Client: The target is a polyketide cyclase from Pseudomonas, possibly a single domain of it.

Target sequence: MPGPDGCLIASGSRTKVHKIASYNQILESENMTLQLPDVVQAYFAVTNGGDAAQLASCFCSDATVSDERKTYEGTTAIEAWQQEARRAFIYQVQPLHALQGQGRLTVIARLVGNFPGSPVQLSHVFTLEGGRIRSLEITPC

Starting binder: MPLSKEERFQELIRRMRELTKERNRTLAELARRGEPEAERKARQEFARRDREIDEEMRRVENE

Folding the sequences together gives this model.
């Protein structure tokens, strides 16, 4: 069990932890400044955790996602969509800005990862029903 | 009449879209010409302009 004396970890280990912590701190700080509905926060958290199987609880059973001019209908297709994205690339999604209006929530999020064109900002337009996502449209900014 | 909060937010999204288009066009051109120093400087300038838009959007959000 580490006490105060046990906190003296190898400098290489401390350097790596500092770099990782600083990056995560920046992402968490920017995310925590937004006032997002619980289900939208959950969507981004699940997306960043890489477990697409948990997406079903965020979406209405007949929900739609529109991404790259393709539409995915229902939670099975939506989970498959997220699994494919995670299989193809390693990335994090950072919500930066949000505005509620006219029954829609527009969230601008930055994607940072190993894909061509990173970093990129994408517009996420959510409609919600009963505390779940009814529709999500993702377009380039 | 001054623009509404929503109108100003949408205008900033439009500006972000245009900046991304300009960035992609500029960087593709510089890469094709084999100008890595100019490409590096352009990336830095586009990042600076992106941060300015982010700051403006954050101010609109917090009104």

Consultant: All structures and binding outcomes here are computed predictions, and none comes from a measurement.

Client: With the F9L mutation, is the binder predicted to become less sticky toward the target?

Consultant: Yes, much less sticky in the prediction. F9, on the binder's first helix, rests against target H97, A98, L99, T106 and I108. With leucine there, the model cannot place the binder reliably. Leucine is still hydrophobic, but it probably covers too little of a patch that suits a broad aromatic ring. The starting sequence remains the working design.

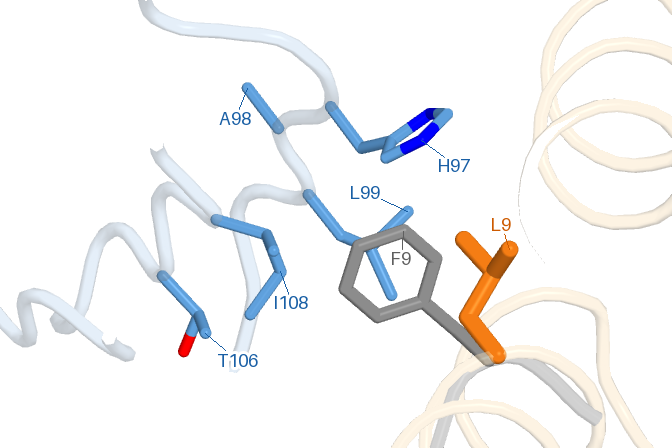
F9L laid onto the earlier design's pose beside target H97, A98, L99, T106 and I108, with the old side chain gray, the new one orange and target residues blue. The close-ups each come from a single predicted structure, whose polar contacts are dashed; the description keeps to bonds found in a majority of the models.

Client: Rate R58I as positive, negative or null for predicted affinity.

Consultant: Null, most likely. R58, on the binder's second helix, lies against target H97, and isoleucine does the same. That contact seems to need no positive charge, and a more hydrophobic side chain brings no clear benefit. R58 stays.

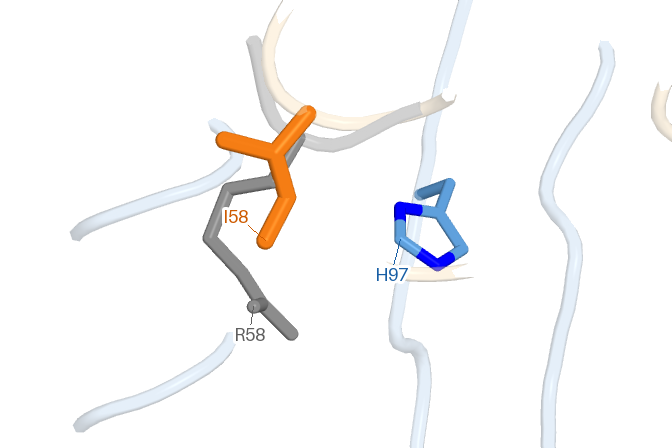
R58I beside target H97.

Client: Tell me whether the E61V mutant gains or loses predicted affinity.

Consultant: It gains predicted affinity. E61, near the end of the second helix, leans on target H97 and hydrogen bonds to it and to the backbone of A98. Valine only grazes those residues, and binder F9 loses touch with them too, so the contacts do not explain the gain. Possibly the glutamate's bonds fail to repay the cost of pulling its charge out of water. E61V enters the working design.

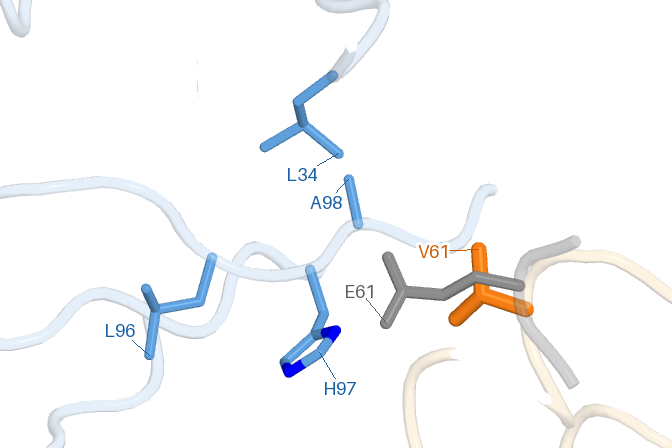
E61V with target L34, L96, H97 and A98.

Client: Does R43N make this a weaker binder in the model?

Consultant: Yes, a weaker binder is predicted. Neither arginine nor asparagine at this second-helix position keeps a consistent contact with the target, so the interface offers no explanation. Asparagine is generally less comfortable in a helix and might unsettle the binder's fold. R43 is retained.

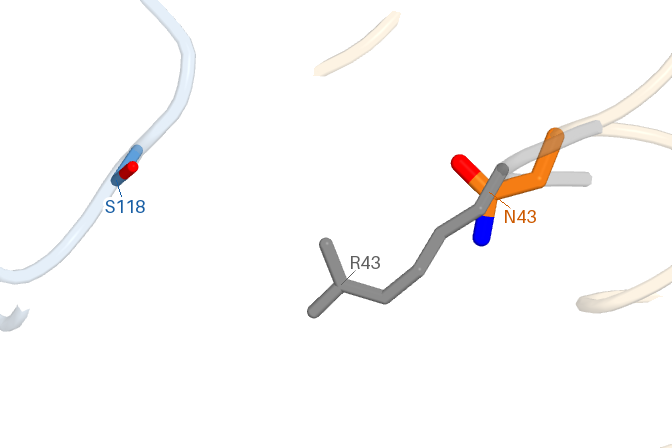
R43N with target S118.

Client: What is the expected binding outcome of F9A?

Consultant: Probably greatly diminished binding. In the working design, the F9 ring sits on target L99, T106 and I108. Alanine leaves just a methyl group, and no dependable bound arrangement emerges. Together with the leucine mutant, this suggests that the patch needs a large, flat side chain. F9 stays.

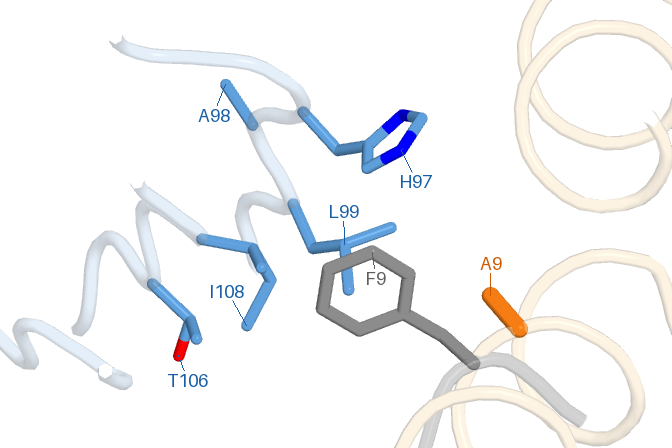
F9A with target H97, A98, L99, T106 and I108.

Client: Which direction does predicted binding move with I13N?

Consultant: Sharply downward. Binder I13, one helical turn from F9, touches target I108 and C141. Asparagine reaches the same residues, but it presents a polar amide to nonpolar side chains. The likely problem is that the amide gives up water without finding hydrogen-bond partners in return. The mutation is dropped.

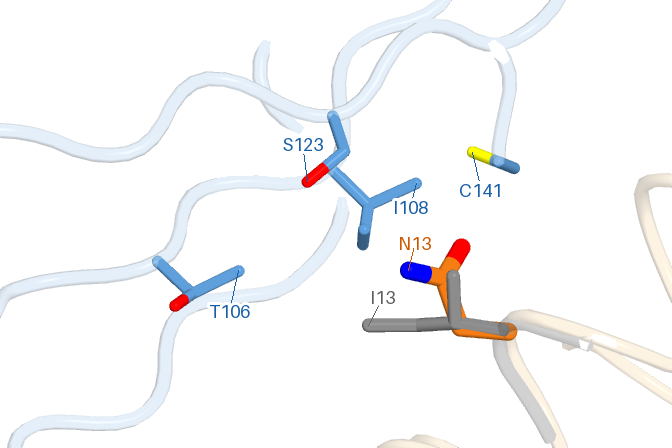
I13N with target T106, I108, S123 and C141.

Client: Does the model make the R23Y mutant less sticky?

Consultant: Yes, it is predicted to be far less sticky. R23, further along the first helix, hydrogen bonds to the backbone of target G117 and P119 in a loop. With tyrosine, the binder's placement becomes uncertain. Arginine carries several hydrogen-bond donors on a long, flexible arm, which a stiff ring with one hydroxyl probably cannot imitate. R23 stays.

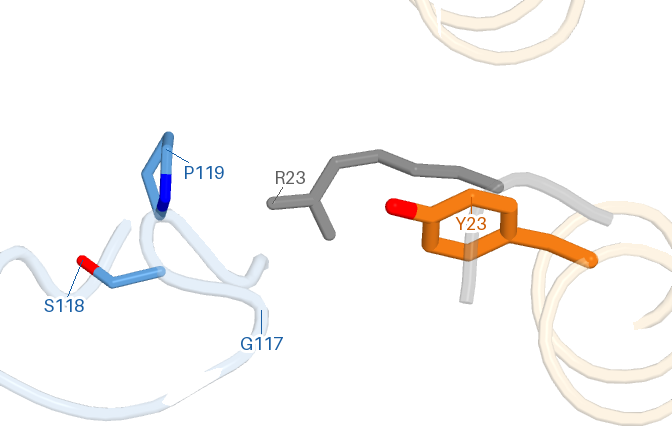
R23Y beside target G117, S118 and P119.

Client: How would you rate E6K for predicted affinity: positive, negative or null?

Consultant: Strongly negative, most likely. E6, early in the first helix, lies against target L99, and the lysine mutant has no trustworthy pose. Lysine also has a carbon stem to offer a leucine, so the charge reversal is the likelier cause, although the contacts show no charged target partner for E6. The glutamate is kept.

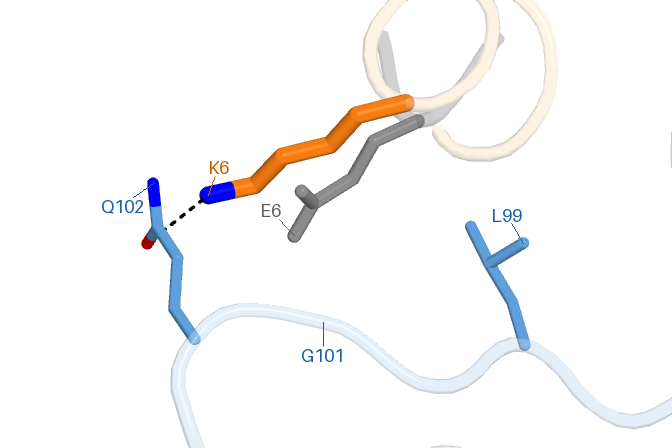
E6K with target L99, G101 and Q102.

Client: Does K5F gain or lose affinity in the prediction?

Consultant: It loses a great deal of predicted affinity. Binder K5 also rests on target L99, presumably through its carbon stem. Phenylalanine might seem a natural partner for leucine, yet the model finds no convincing way to dock this mutant. The contacts leave the cause open, though a rigid ring may fit poorly where a flexible chain can bend. K5 stays.

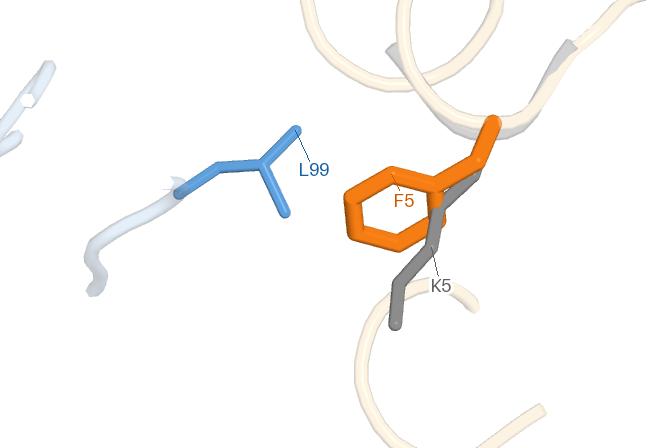
K5F laid onto the earlier design's pose beside target L99.

Client: I wonder whether D54A is expected to weaken the binder.

Consultant: Yes, a much weaker binder is expected. D54, on the second helix, hydrogen bonds to target H97. Alanine cannot make that bond, and the mutant has no well-defined position on the target. The carboxylate probably helps anchor the second helix, so it is retained.

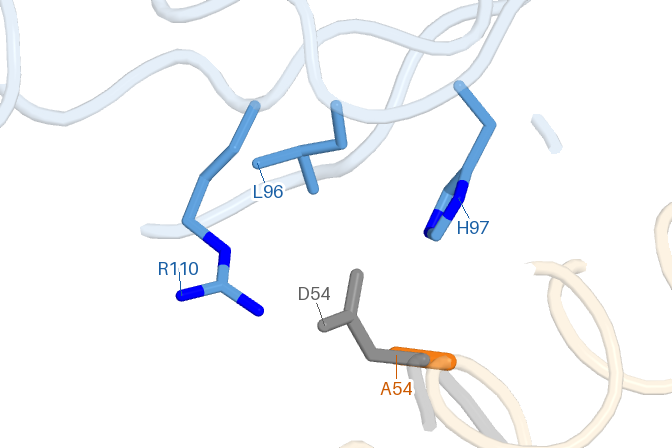
D54A with target L96, H97 and R110.

Client: What binding outcome is expected for M57R?

Consultant: Probably severely diminished binding. M57, on the second helix, lies against target H97. Arginine keeps that contact and adds a hydrogen bond to target Q121, while its neighbors rearrange. Binder D54 trades its bond to H97 for a salt bridge with target R110. Binder M16 shifts from target I108 to Q121, and F9 touches H97 again. The new polar contacts apparently do not compensate for the lost ones, or for a charge in a spot that suits a nonpolar group. M57 stays.

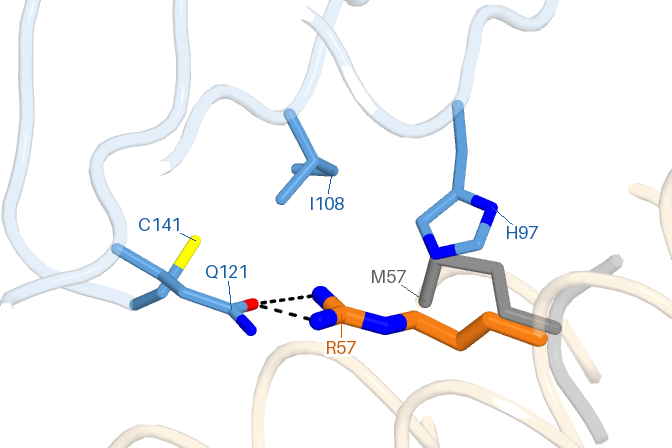
M57R with target H97, I108, Q121 and C141.

Client: Which way does I13L move predicted binding?

Consultant: Downward, though less steeply than I13N. Leucine touches target I108 and C141 just as isoleucine does, so the contacts alone do not account for the drop. The two have equal size but branch differently, which suggests that shape matters here as well as hydrophobicity. Leucine is not adopted.

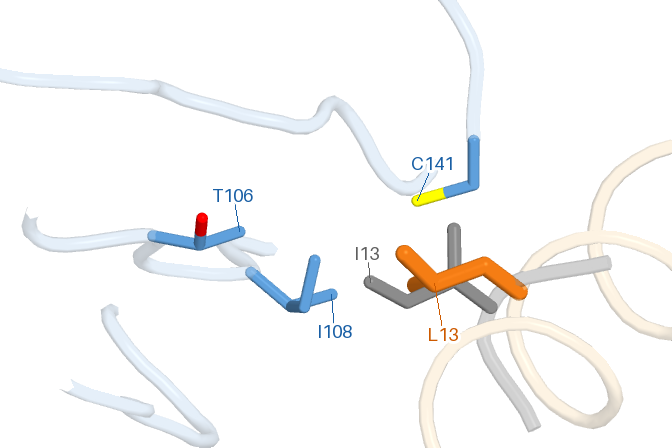
I13L with target T106, I108 and C141.

Client: With E6A, is the binder expected to become less sticky?

Consultant: Yes, less sticky in the model, though the loss is milder than with E6K. The binder's glutamate lies against target L99, whereas alanine hardly reaches it. A reading that fits both mutants is that side-chain length and negative charge each help, and that reversing the charge costs more than removing it. E6 remains.

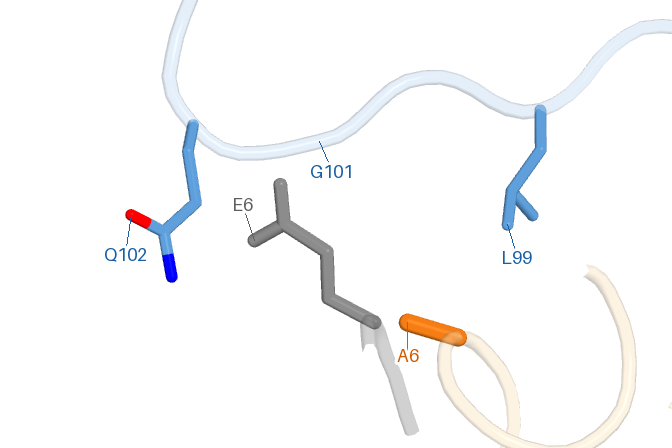
E6A with target L99, G101 and Q102.

Client: Rate R23A for predicted affinity.

Consultant: Very negative, most likely. Alanine cannot make the binder arginine's hydrogen bonds to the backbone of target G117 and P119, and the model no longer settles on a pose. Since a small replacement fares as badly as tyrosine, losing those bonds is a better explanation than crowding. R23 is kept.

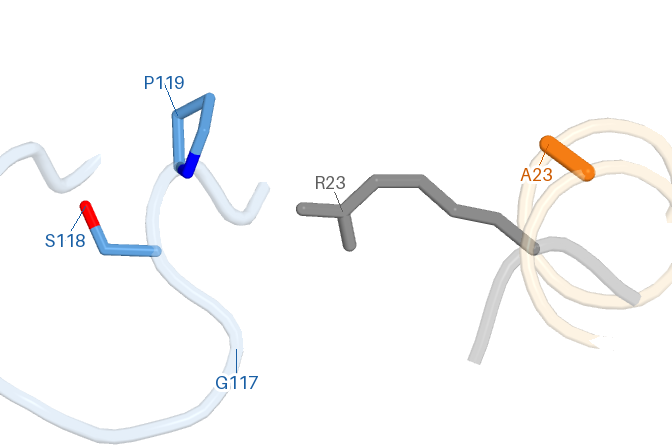
R23A beside target G117, S118 and P119.

Client: Tell me whether R23H gains or loses predicted affinity.

Consultant: It loses predicted affinity, by a wide margin. Histidine can donate a hydrogen bond, but it makes no lasting target contact here and is probably too short to reach the G117 and P119 backbone. Binder I13 also loses target C141, and M16 loses I108, although F9 picks up H97. This suggests that R23 helps seat much of the first helix, and it stays.

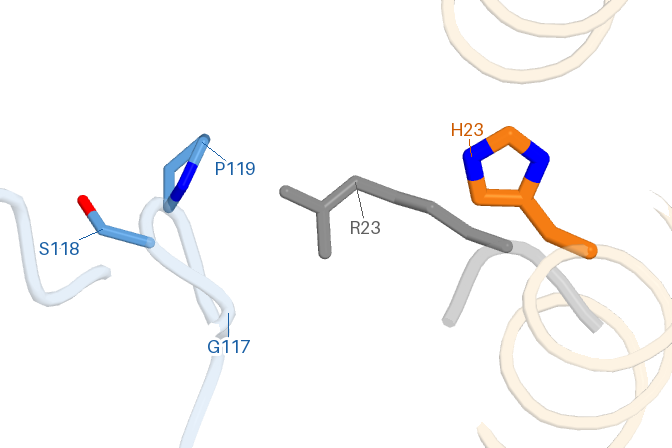
R23H beside target G117, S118 and P119.

Client: Would R17M give a weaker binder, according to the model?

Consultant: Yes, it is predicted to be weaker. R17, on the first helix, lies against target C141 and hydrogen bonds to the backbone of P140, at the end of the target chain. Methionine preserves the C141 contact but cannot donate that bond. Binder T20 gains a hydrogen bond to the C141 backbone, while I13 loses touch with C141. The exchange seems unfavorable, so R17 is retained.

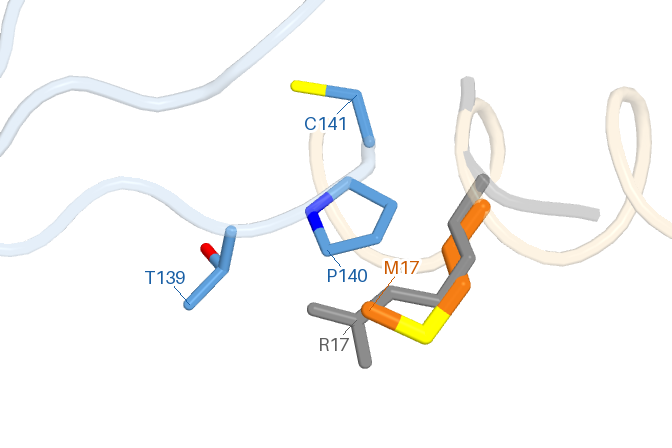
R17M with target T139, P140 and C141.

Client: What is the expected outcome of M57F?

Consultant: Probably unchanged binding. Phenylalanine keeps methionine's contact with target H97 and also reaches I108. Binder F9 regains target H97 and A98, and M16 touches Q121, but these additions bring no clear predicted benefit. The position seems to accept a large nonpolar side chain far more readily than arginine. M57 remains in the working design.

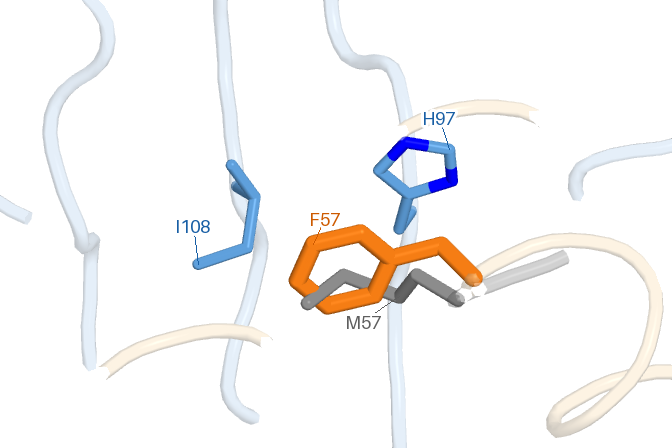
M57F with target H97 and I108.

Client: Which direction does predicted binding take with I13M?

Consultant: Strongly upward. Methionine touches target I108 and C141, as isoleucine does, and binder R23 now also rests against target P119. Asparagine and leucine reach I108 and C141 too, so the difference probably lies in the fit. A long, unbranched, nonpolar chain may mold to this surface and let the helix settle better. I13M joins the working design.

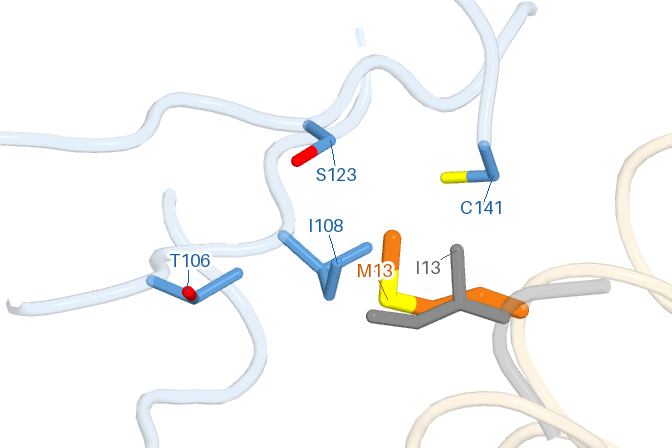
I13M with target T106, I108, S123 and C141.

Client: Which design comes out best overall?

Consultant: The one carrying E61V and I13M. It is predicted to bind far better than the starting binder, and its interface is modelled with confidence.

Final sequence: MPLSKEERFQELMRRMRELTKERNRTLAELARRGEPEAERKARQEFARRDREIDEEMRRVVNE

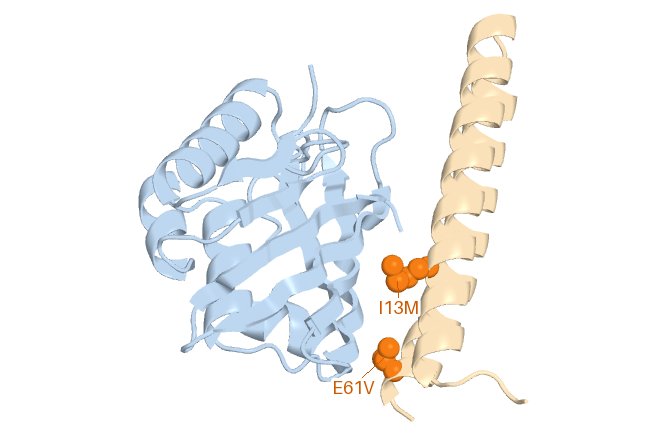
The whole final complex, with the target pale blue, the binder pale orange and the side chains that differ from the start as orange spheres.

Client: What does this target want from a binder?

Consultant: The predictions favor a nonpolar center on the binder's first helix, laid across the target's strands. That means the aromatic F9 over target L99, T106 and I108, and the flexible M13 over I108 and C141. Binder M16 shares that surface, though its role is untested. At one end, binder K5 and E6 flank target L99. At the other, arginines bond to the target's backbone, R17 at C141 in the final design and R23 at G117 and P119.

On the second helix, the predictions favor D54 bonding to target H97, a large nonpolar residue at 57, and valine over glutamate at 61. Position 58 accepts arginine or isoleucine. Binder D50 forms a salt bridge with target R110 in the final design, but is also untested.

They argue against shrinking F9, putting asparagine or leucine at 13, placing a ring at 5, or introducing a positive charge at 6 or 57. They also argue against giving up E6, R17, R23 or D54, or swapping R43 for asparagine despite its lack of steady contact. Extra contacts alone do not ensure better predicted binding, and the fit and chemistry of each side chain appear to matter more.